# Reading a minibinder's interface with a DNA repair methyltransferase

The starting design is a 75-residue minibinder that rests its first two helices against methylated-DNA--protein-cysteine methyltransferase, a DNA repair protein, here from the Terrabacteria group. Every structure and every change in binding described here is a computer prediction, and none has been measured.

The target, which may be a single domain of the full protein: MKNIGYYSSGKYLYEIIEENGYIVKIGVVDSICDDVSSSLVVDECIKELDEYFNKKRTVFNVPIKQFGTEFQMKVFEVLKSIPYGHTLSYKDVAILIGKPKASRAVGNACNKNPIMIVVPCHRVIGKNGKLVGFAYGTDLKKELLELER

The starting binder: MKTEEELIEEFAELLFKYGEKVYERNKGKKAEEAWRQKYGFLAIKLLEELKSATSQEEKLEILKKAIKEVKELLQ

This is the structural model for those sequences.
Amino acid sequence: MKNIGYYSSGKYLYEIIEENGYIVKIGVVDSICDDVSSSLVVDECIKELDEYFNKKRTVFNVPIKQFGTEFQMKVFEVLKSIPYGHTLSYKDVAILIGKPKASRAVGNACNKNPIMIVVPCHRVIGKNGKLVGFAYGTDLKKELLELER
Amino acid sequence: MKTEEELIEEFAELLFKYGEKVYERNKGKKAEEAWRQKYGFLAIKLLEELKSATSQEEKLEILKKAIKEVKELLQ
């Protein structure tokens, strides 16, 4: 069973997908294309996102479920540990997963993160603070980081 | 004698095992919160110490200390 909701903030429209009681996707879309079939979990996710964008929430409590290779899942676990308002480099993440030479692969895994914001891939940045790579563009990445200051 | 890379691999493996044990003992949101807190504290501490290190010898000692700390938590 799949439920879909939408949330707008700024110039971005977020699609939220829940399956079997877990959020499985949060991503930016151009328009509302699928039938909305909200659920208690989707409604809670929308509420938490609204609180986040209004600077009233720093930690997400919605149930999520992630899928990916073993490598990707280790990266996602590290991402979830990065506190609000903090960043790690791609090399930092590579160290924490025990593969210190895998910074490029970490970047690829971050770009494949299906649940943006709640799994905070925007908190991973390049050398000297450069914003390299982000599935939904560096402008949005910059906005999310500035929000969390 | 272990290299920096070998010590990093050992630390990451131990930290993951520590997180799994915390999760199994405290299933659900409470376990996730506890694991995230411990992992975040240990991980950020290690990264900050490694960035401040001025020699390879200091980096190795930092890693050995971190490994010892996680091993004690696993007992």

On binder helix 1, E5 lies against the target's P100, I8 against I95, G98 and P100, and A12 against I97. Helix 2 covers a longer stretch. Its K29 meets the target's N61, R36 meets K80, Y39 meets S81, A43 meets L96 and I44 meets P83. Further along, the binder's L47 nestles among the target's L88, D92, I95 and L96, and its K51 forms a salt bridge with D92.

In each round, a script makes an edit to the best design so far, which we call the parent.

## Helix 2 at the target's K80 and L88

Round 1 changes R to H at position 36. In the parent, this arginine lies against K80, a lysine on one of the target's helices.

The variant's predicted grip on the target is about the same as before, so the parent stays. The histidine touches the target's K80 and S81 and makes a hydrogen bond to the backbone of K80. A new hydrogen bond need not be a net gain, since polar groups usually give up bonds with water to form it, and that may be the case here.

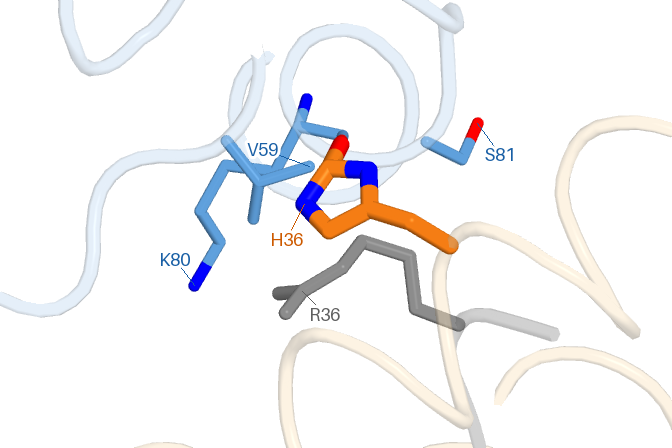
A close-up of R to H at position 36, with the old side chain in gray, the new one in orange and the target's V59, K80 and S81 in blue. Each close-up shows one of several predicted models, with close polar atoms joined by dashes; the text goes by what most predictions agree on, which may be fewer bonds.

Round 2 changes L to Y at position 47. The leucine sits between L88, on a target loop, and D92, I95 and L96, on a target helix.

Following this edit, the binder is predicted to bind far less tightly, and the leucine stays. The variant cannot be placed on the target with confidence, so there are no new contacts to read. Tyrosine's rigid ring and polar hydroxyl are plausibly a poor match for a snug, largely oily site.

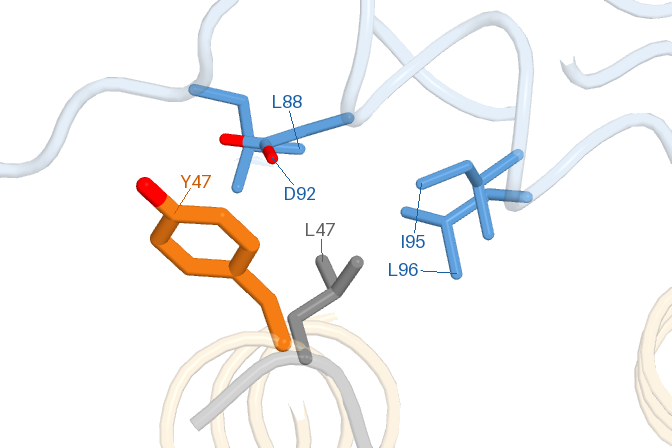
L to Y at position 47, shown with the target's L88, D92, I95 and L96.

## Both helices, near the target's I97, K80 and P100

Round 3 changes A to E at position 12, on helix 1. The alanine's methyl group rests on the target's I97.

Set against the parent, the prediction comes out far worse, and the edit is dropped. No reliable bound arrangement emerges. Glutamate is both larger and charged, and either property could be costly where a helix passes close to a hydrophobic side chain.

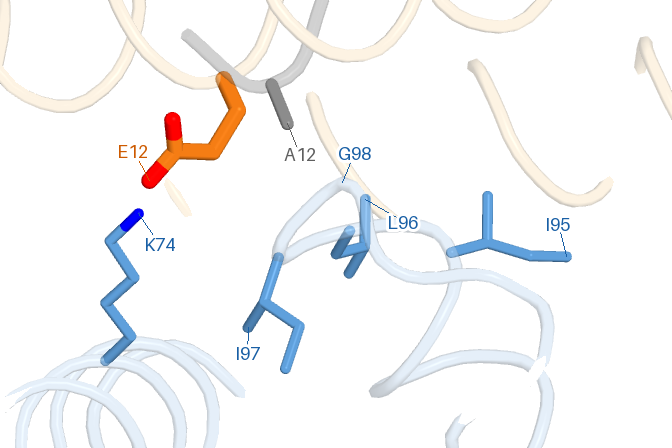
A to E at position 12, shown with the target's K74, I95, L96, I97 and G98.

Round 4 changes R to K at position 36, again replacing the arginine that leans on the target's K80.

In the model, this variant looks like neither a better nor a worse binder than the parent, which keeps its arginine. The lysine only grazes the target's K80 and S81. With arginine, histidine and lysine faring alike despite their different contacts, the details of this side chain seem to matter little.

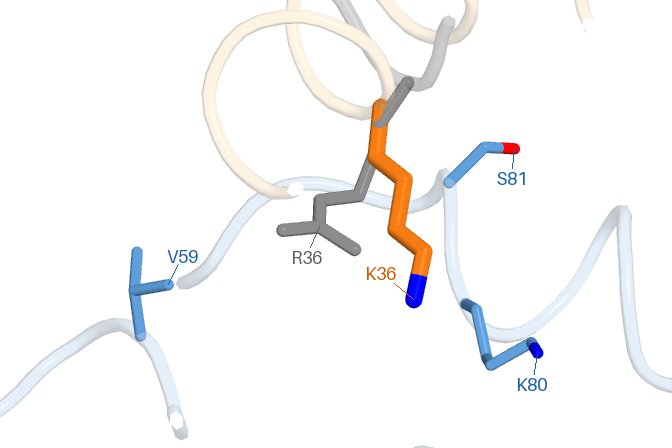
R to K at position 36, beside the target's V59, K80 and S81.

Round 5 changes E to R at position 5. This glutamate, near the start of helix 1, touches P100 in a target loop.

As for predicted binding, it is looser, and the edit is set aside. The arginine makes only glancing contact with P100. The next target residue, K101, is positively charged, so reversing the binder's charge here may turn an attraction into a repulsion.

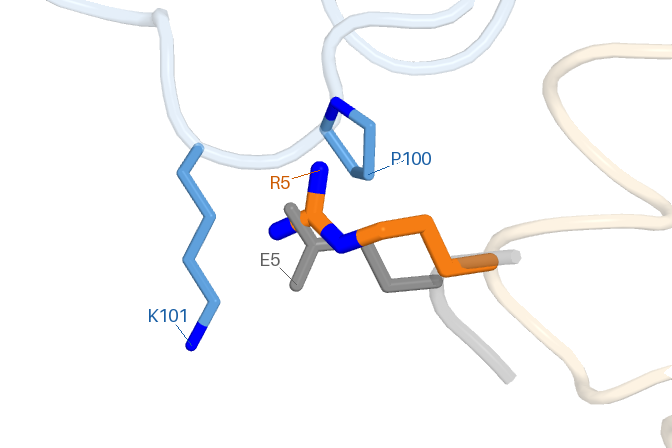
E to R at position 5, beside the target's P100 and K101.

## Around the target's L96 and I97

Round 6 changes A to Y at position 43. The alanine, on helix 2, sits against the target's L96.

The variant's computed grip is far looser than before, so the alanine remains. The model finds no convincing way to seat this binder. One likely explanation is that a ring in place of a methyl group keeps helix 2 from settling onto the target.

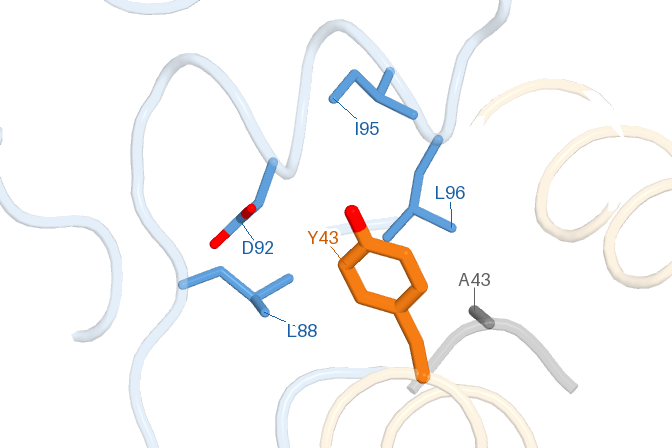
A to Y at position 43, with the target's L88, D92, I95 and L96.

Round 7 changes L to W at position 47, the leucine that contacts the target's L88, D92, I95 and L96.

With tryptophan in place, the binder is expected to hold the target much less tightly, and the parent is unchanged. As with tyrosine, its position on the target is uncertain. Tryptophan offers plenty of hydrophobic surface, so the two aromatic results together suggest that size and shape are what limit this site.

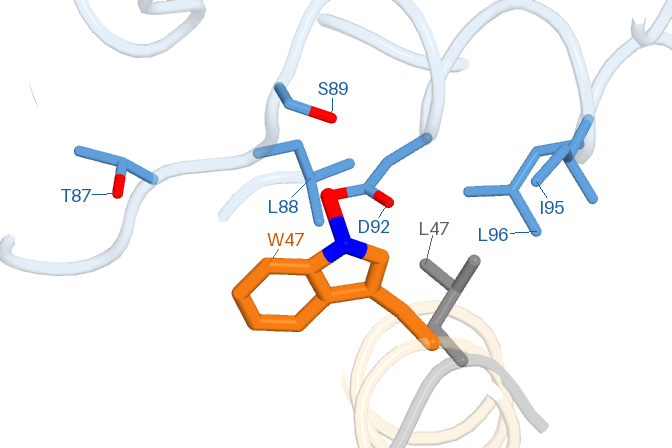
L to W at position 47, with the target's T87, L88, S89, D92, I95 and L96.

Round 8 changes A to Q at position 12, where the alanine meets the target's I97.

Compared with the parent, the computed result is far worse, and the edit is discarded. The glutamine does lie against the target's L96 and I97, but touching more of the target does not help. Because glutamine is roughly glutamate's size without the charge, bulk now seems the likelier problem in both edits at this position.

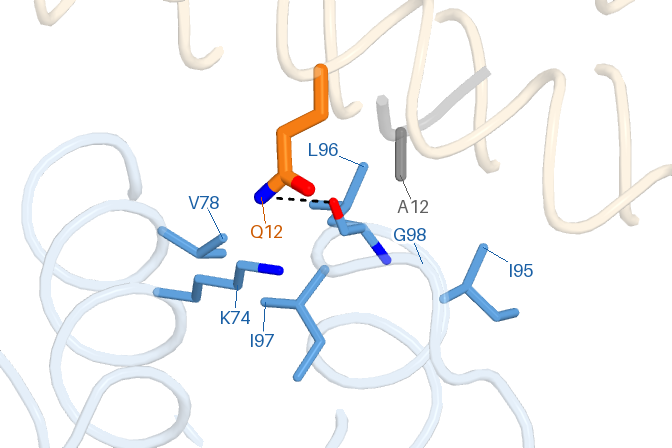
A to Q at position 12, with target residues including K74, V78, L96 and I97.

## Along helix 2, from the target's N61 to D92

Round 9 changes K to L at position 29. This lysine, at the near end of helix 2, touches N61 in a target loop.

The variant looks about as good a binder as the parent in the prediction, so the lysine is retained. The leucine just brushes N61. Losing both the charge and much of the contact has no clear cost, which suggests that this end of the helix contributes little.

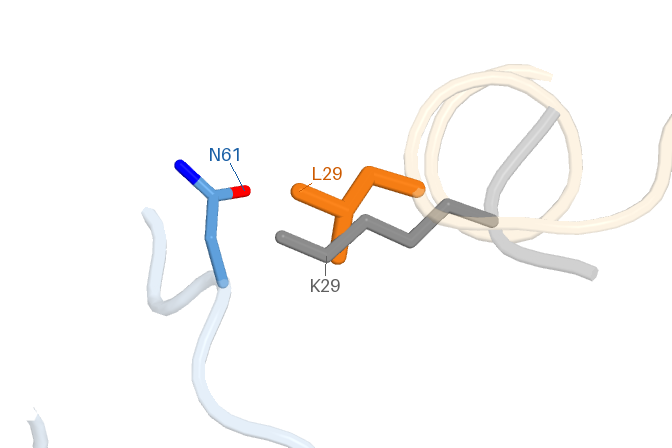
K to L at position 29, next to the target's N61.

Round 10 changes A to V at position 43, the alanine facing the target's L96.

For this edit, the prediction is much looser binding, and it is not carried forward. The valine still touches L96, but the binder's I8 loses the target's G98, and its L47 loses I95. Valine branches right next to the backbone, so it may act as a wedge, shifting the binder enough to disturb contacts on both helices.

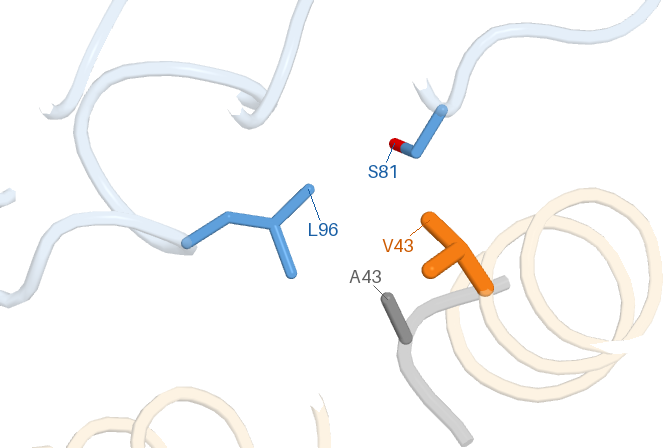
A to V at position 43, next to the target's S81 and L96.

Round 11 changes I to V at position 44. The isoleucine lies against P83 in a target loop.

The variant's modelled grip is looser than before, and isoleucine stays. Valine also reaches P83, so the contacts alone do not explain the drop. Being one carbon smaller, it may simply cover less of the proline ring.

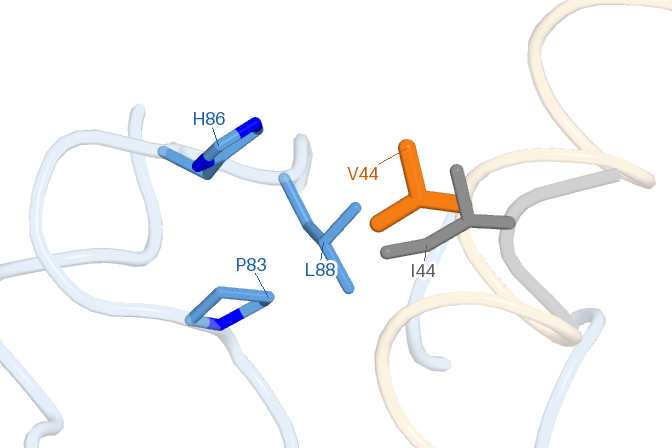
I to V at position 44, with the target's P83, H86 and L88.

Round 12 changes K to V at position 51, the lysine that forms a salt bridge with the target's D92.

After this edit, the binder is predicted to bind far less tightly, so the parent keeps K51. The valine makes no lasting contact with the target. Short and uncharged, it cannot replace the salt bridge, which probably secures this end of helix 2. The contrast with position 29 shows how much a lysine's value can depend on its partner.

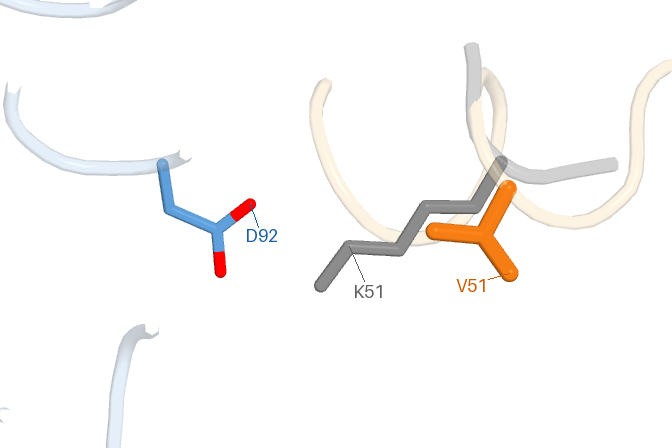
K to V at position 51, opposite the target's D92.

## Facing the target helix from K74 to S81

Round 13 changes G to A at position 40. The glycine sits in the middle of helix 2 and has no consistent contact with the target.

Against the parent, the prediction comes out better, and this variant becomes the new parent. The added methyl group rests on the target's S81. It may fill a small gap, and alanine also favors a helix more than flexible glycine does. This round cannot separate the two effects.

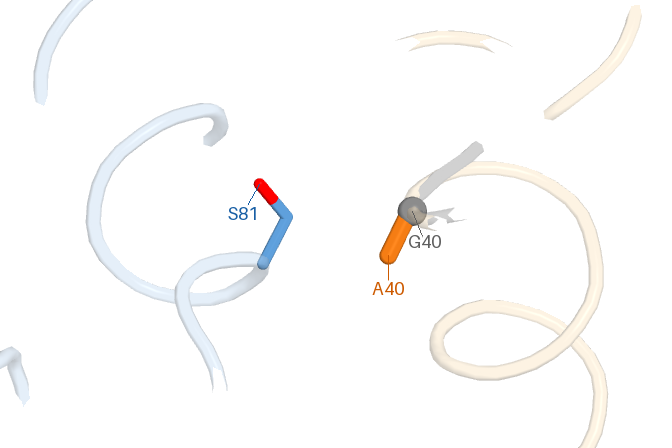
G to A at position 40, beside the target's S81.

Round 14 changes E to V at position 32, in the parent that now carries A40. This helix 2 glutamate only skims the target's K80.

The modelled variant looks neither stronger nor weaker as a binder, and the edit is not kept. The valine has no persistent contact with the target, while the binder's F16 gains one with the target's E77. Opposite charges might suggest a useful pairing between E32 and K80, but so faint a contact appears dispensable.

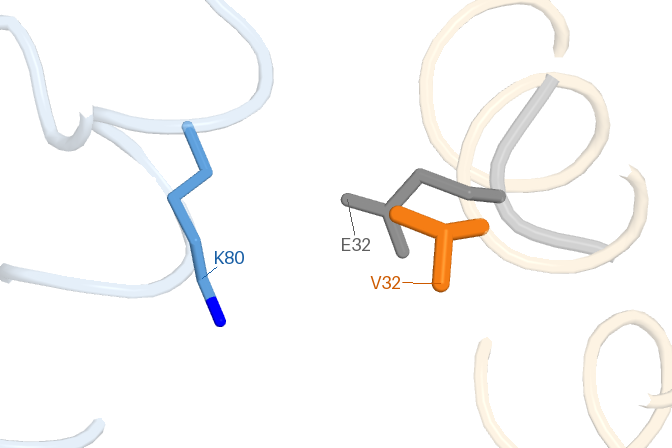
E to V at position 32, beside the target's K80.

Round 15 changes F to V at position 16, on helix 1. In the current parent, the phenylalanine lies against the target's K74 and I97.

Here the predicted binding is far looser, and phenylalanine is retained. The valine keeps no regular contact with the target, and the binder's L47 also loses touch with the target's L88. The large ring probably spans a gap that valine cannot, and it may help set how the whole binder sits.

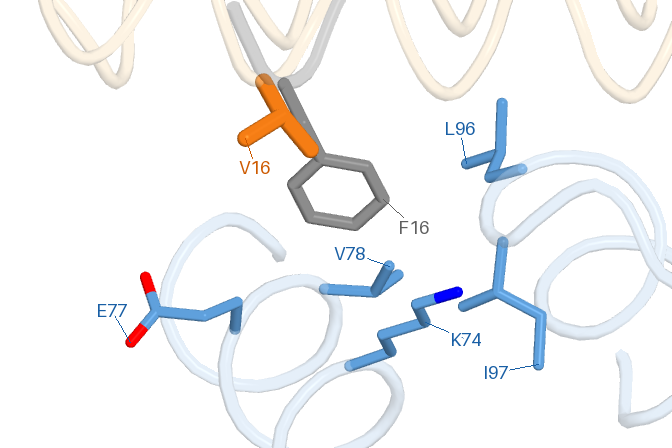
F to V at position 16, with the target's K74, E77, V78, L96 and I97.

Round 16 changes A to Q at position 43, returning to the alanine on the target's L96.

The variant's grip is predicted to be looser than the parent's, so alanine stays again. The glutamine keeps the L96 contact and adds a hydrogen bond to the target's S81. Its flexibility and that bond may explain why the loss is milder than with valine or tyrosine, though those were made in the earlier parent. All three results fit a site with little room beyond a methyl group.

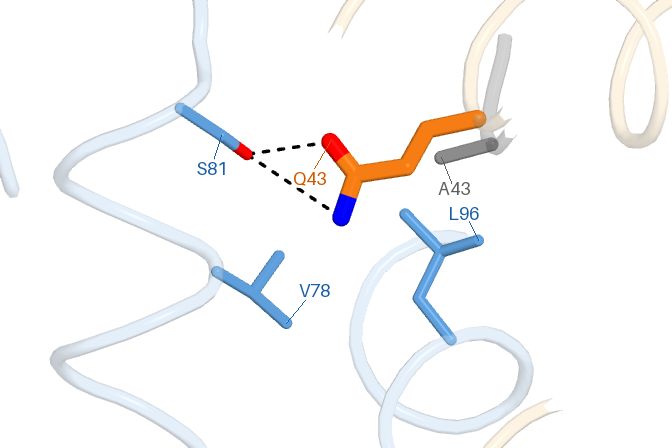
A to Q at position 43, with the target's V78, S81 and L96.

Round 17 changes W to K at position 35. In the parent, this helix 2 tryptophan rests against the target's K80 and S81.

Following the edit, the binder is expected to bind more tightly, and the lysine is carried forward. It forms a salt bridge with the target's E77 in place of the ring's contacts. This part of the target is polar, so a complementary charge plausibly suits it better than a large aromatic group.

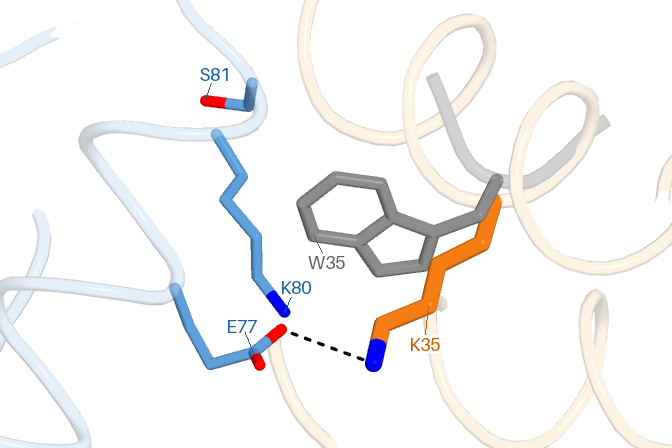
W to K at position 35, with the target's E77, K80 and S81.

## The whole interface

The best design carries two edits, G to A at position 40 and W to K at position 35. It is predicted to bind far better than the starting design, and its interface is modelled with confidence.

Its sequence: MKTEEELIEEFAELLFKYGEKVYERNKGKKAEEAKRQKYAFLAIKLLEELKSATSQEEKLEILKKAIKEVKELLQ

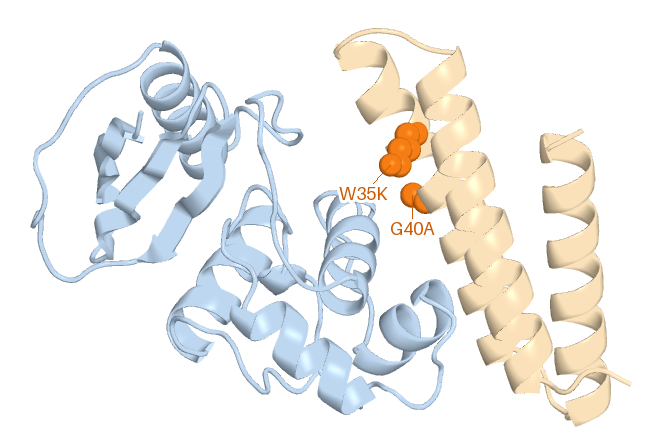
The whole final complex, with the target in pale blue, the binder in pale orange and the side chains that differ from the start as orange spheres.

The predictions favor a closely fitted hydrophobic center over the target's I95, L96 and I97. On the binder, that means small alanines at 12 and 43, leucine rather than an aromatic ring at 47, and the reach of phenylalanine at 16. Nearby, isoleucine at 44 suits the target's P83 better than valine does. The binder's I8 and Y39 also make contact, but no edit tests them. Alanine is preferred to glycine at 40, although its contact with S81 is not a clear feature of the final model, leaving helix stability as a possible reason.

Around that center, the predictions favor matched charges: the binder's K51 with the target's D92, K35 with E77, and E5 with K101, all salt bridges in the final model. Binder positions 29, 32 and 36 tolerate the substitutions tried without gaining from them. The changes to avoid are added bulk at 12, 43 or 47, shorter side chains at 16 or 44, a reversed charge at 5 and loss of the positive charge at 51.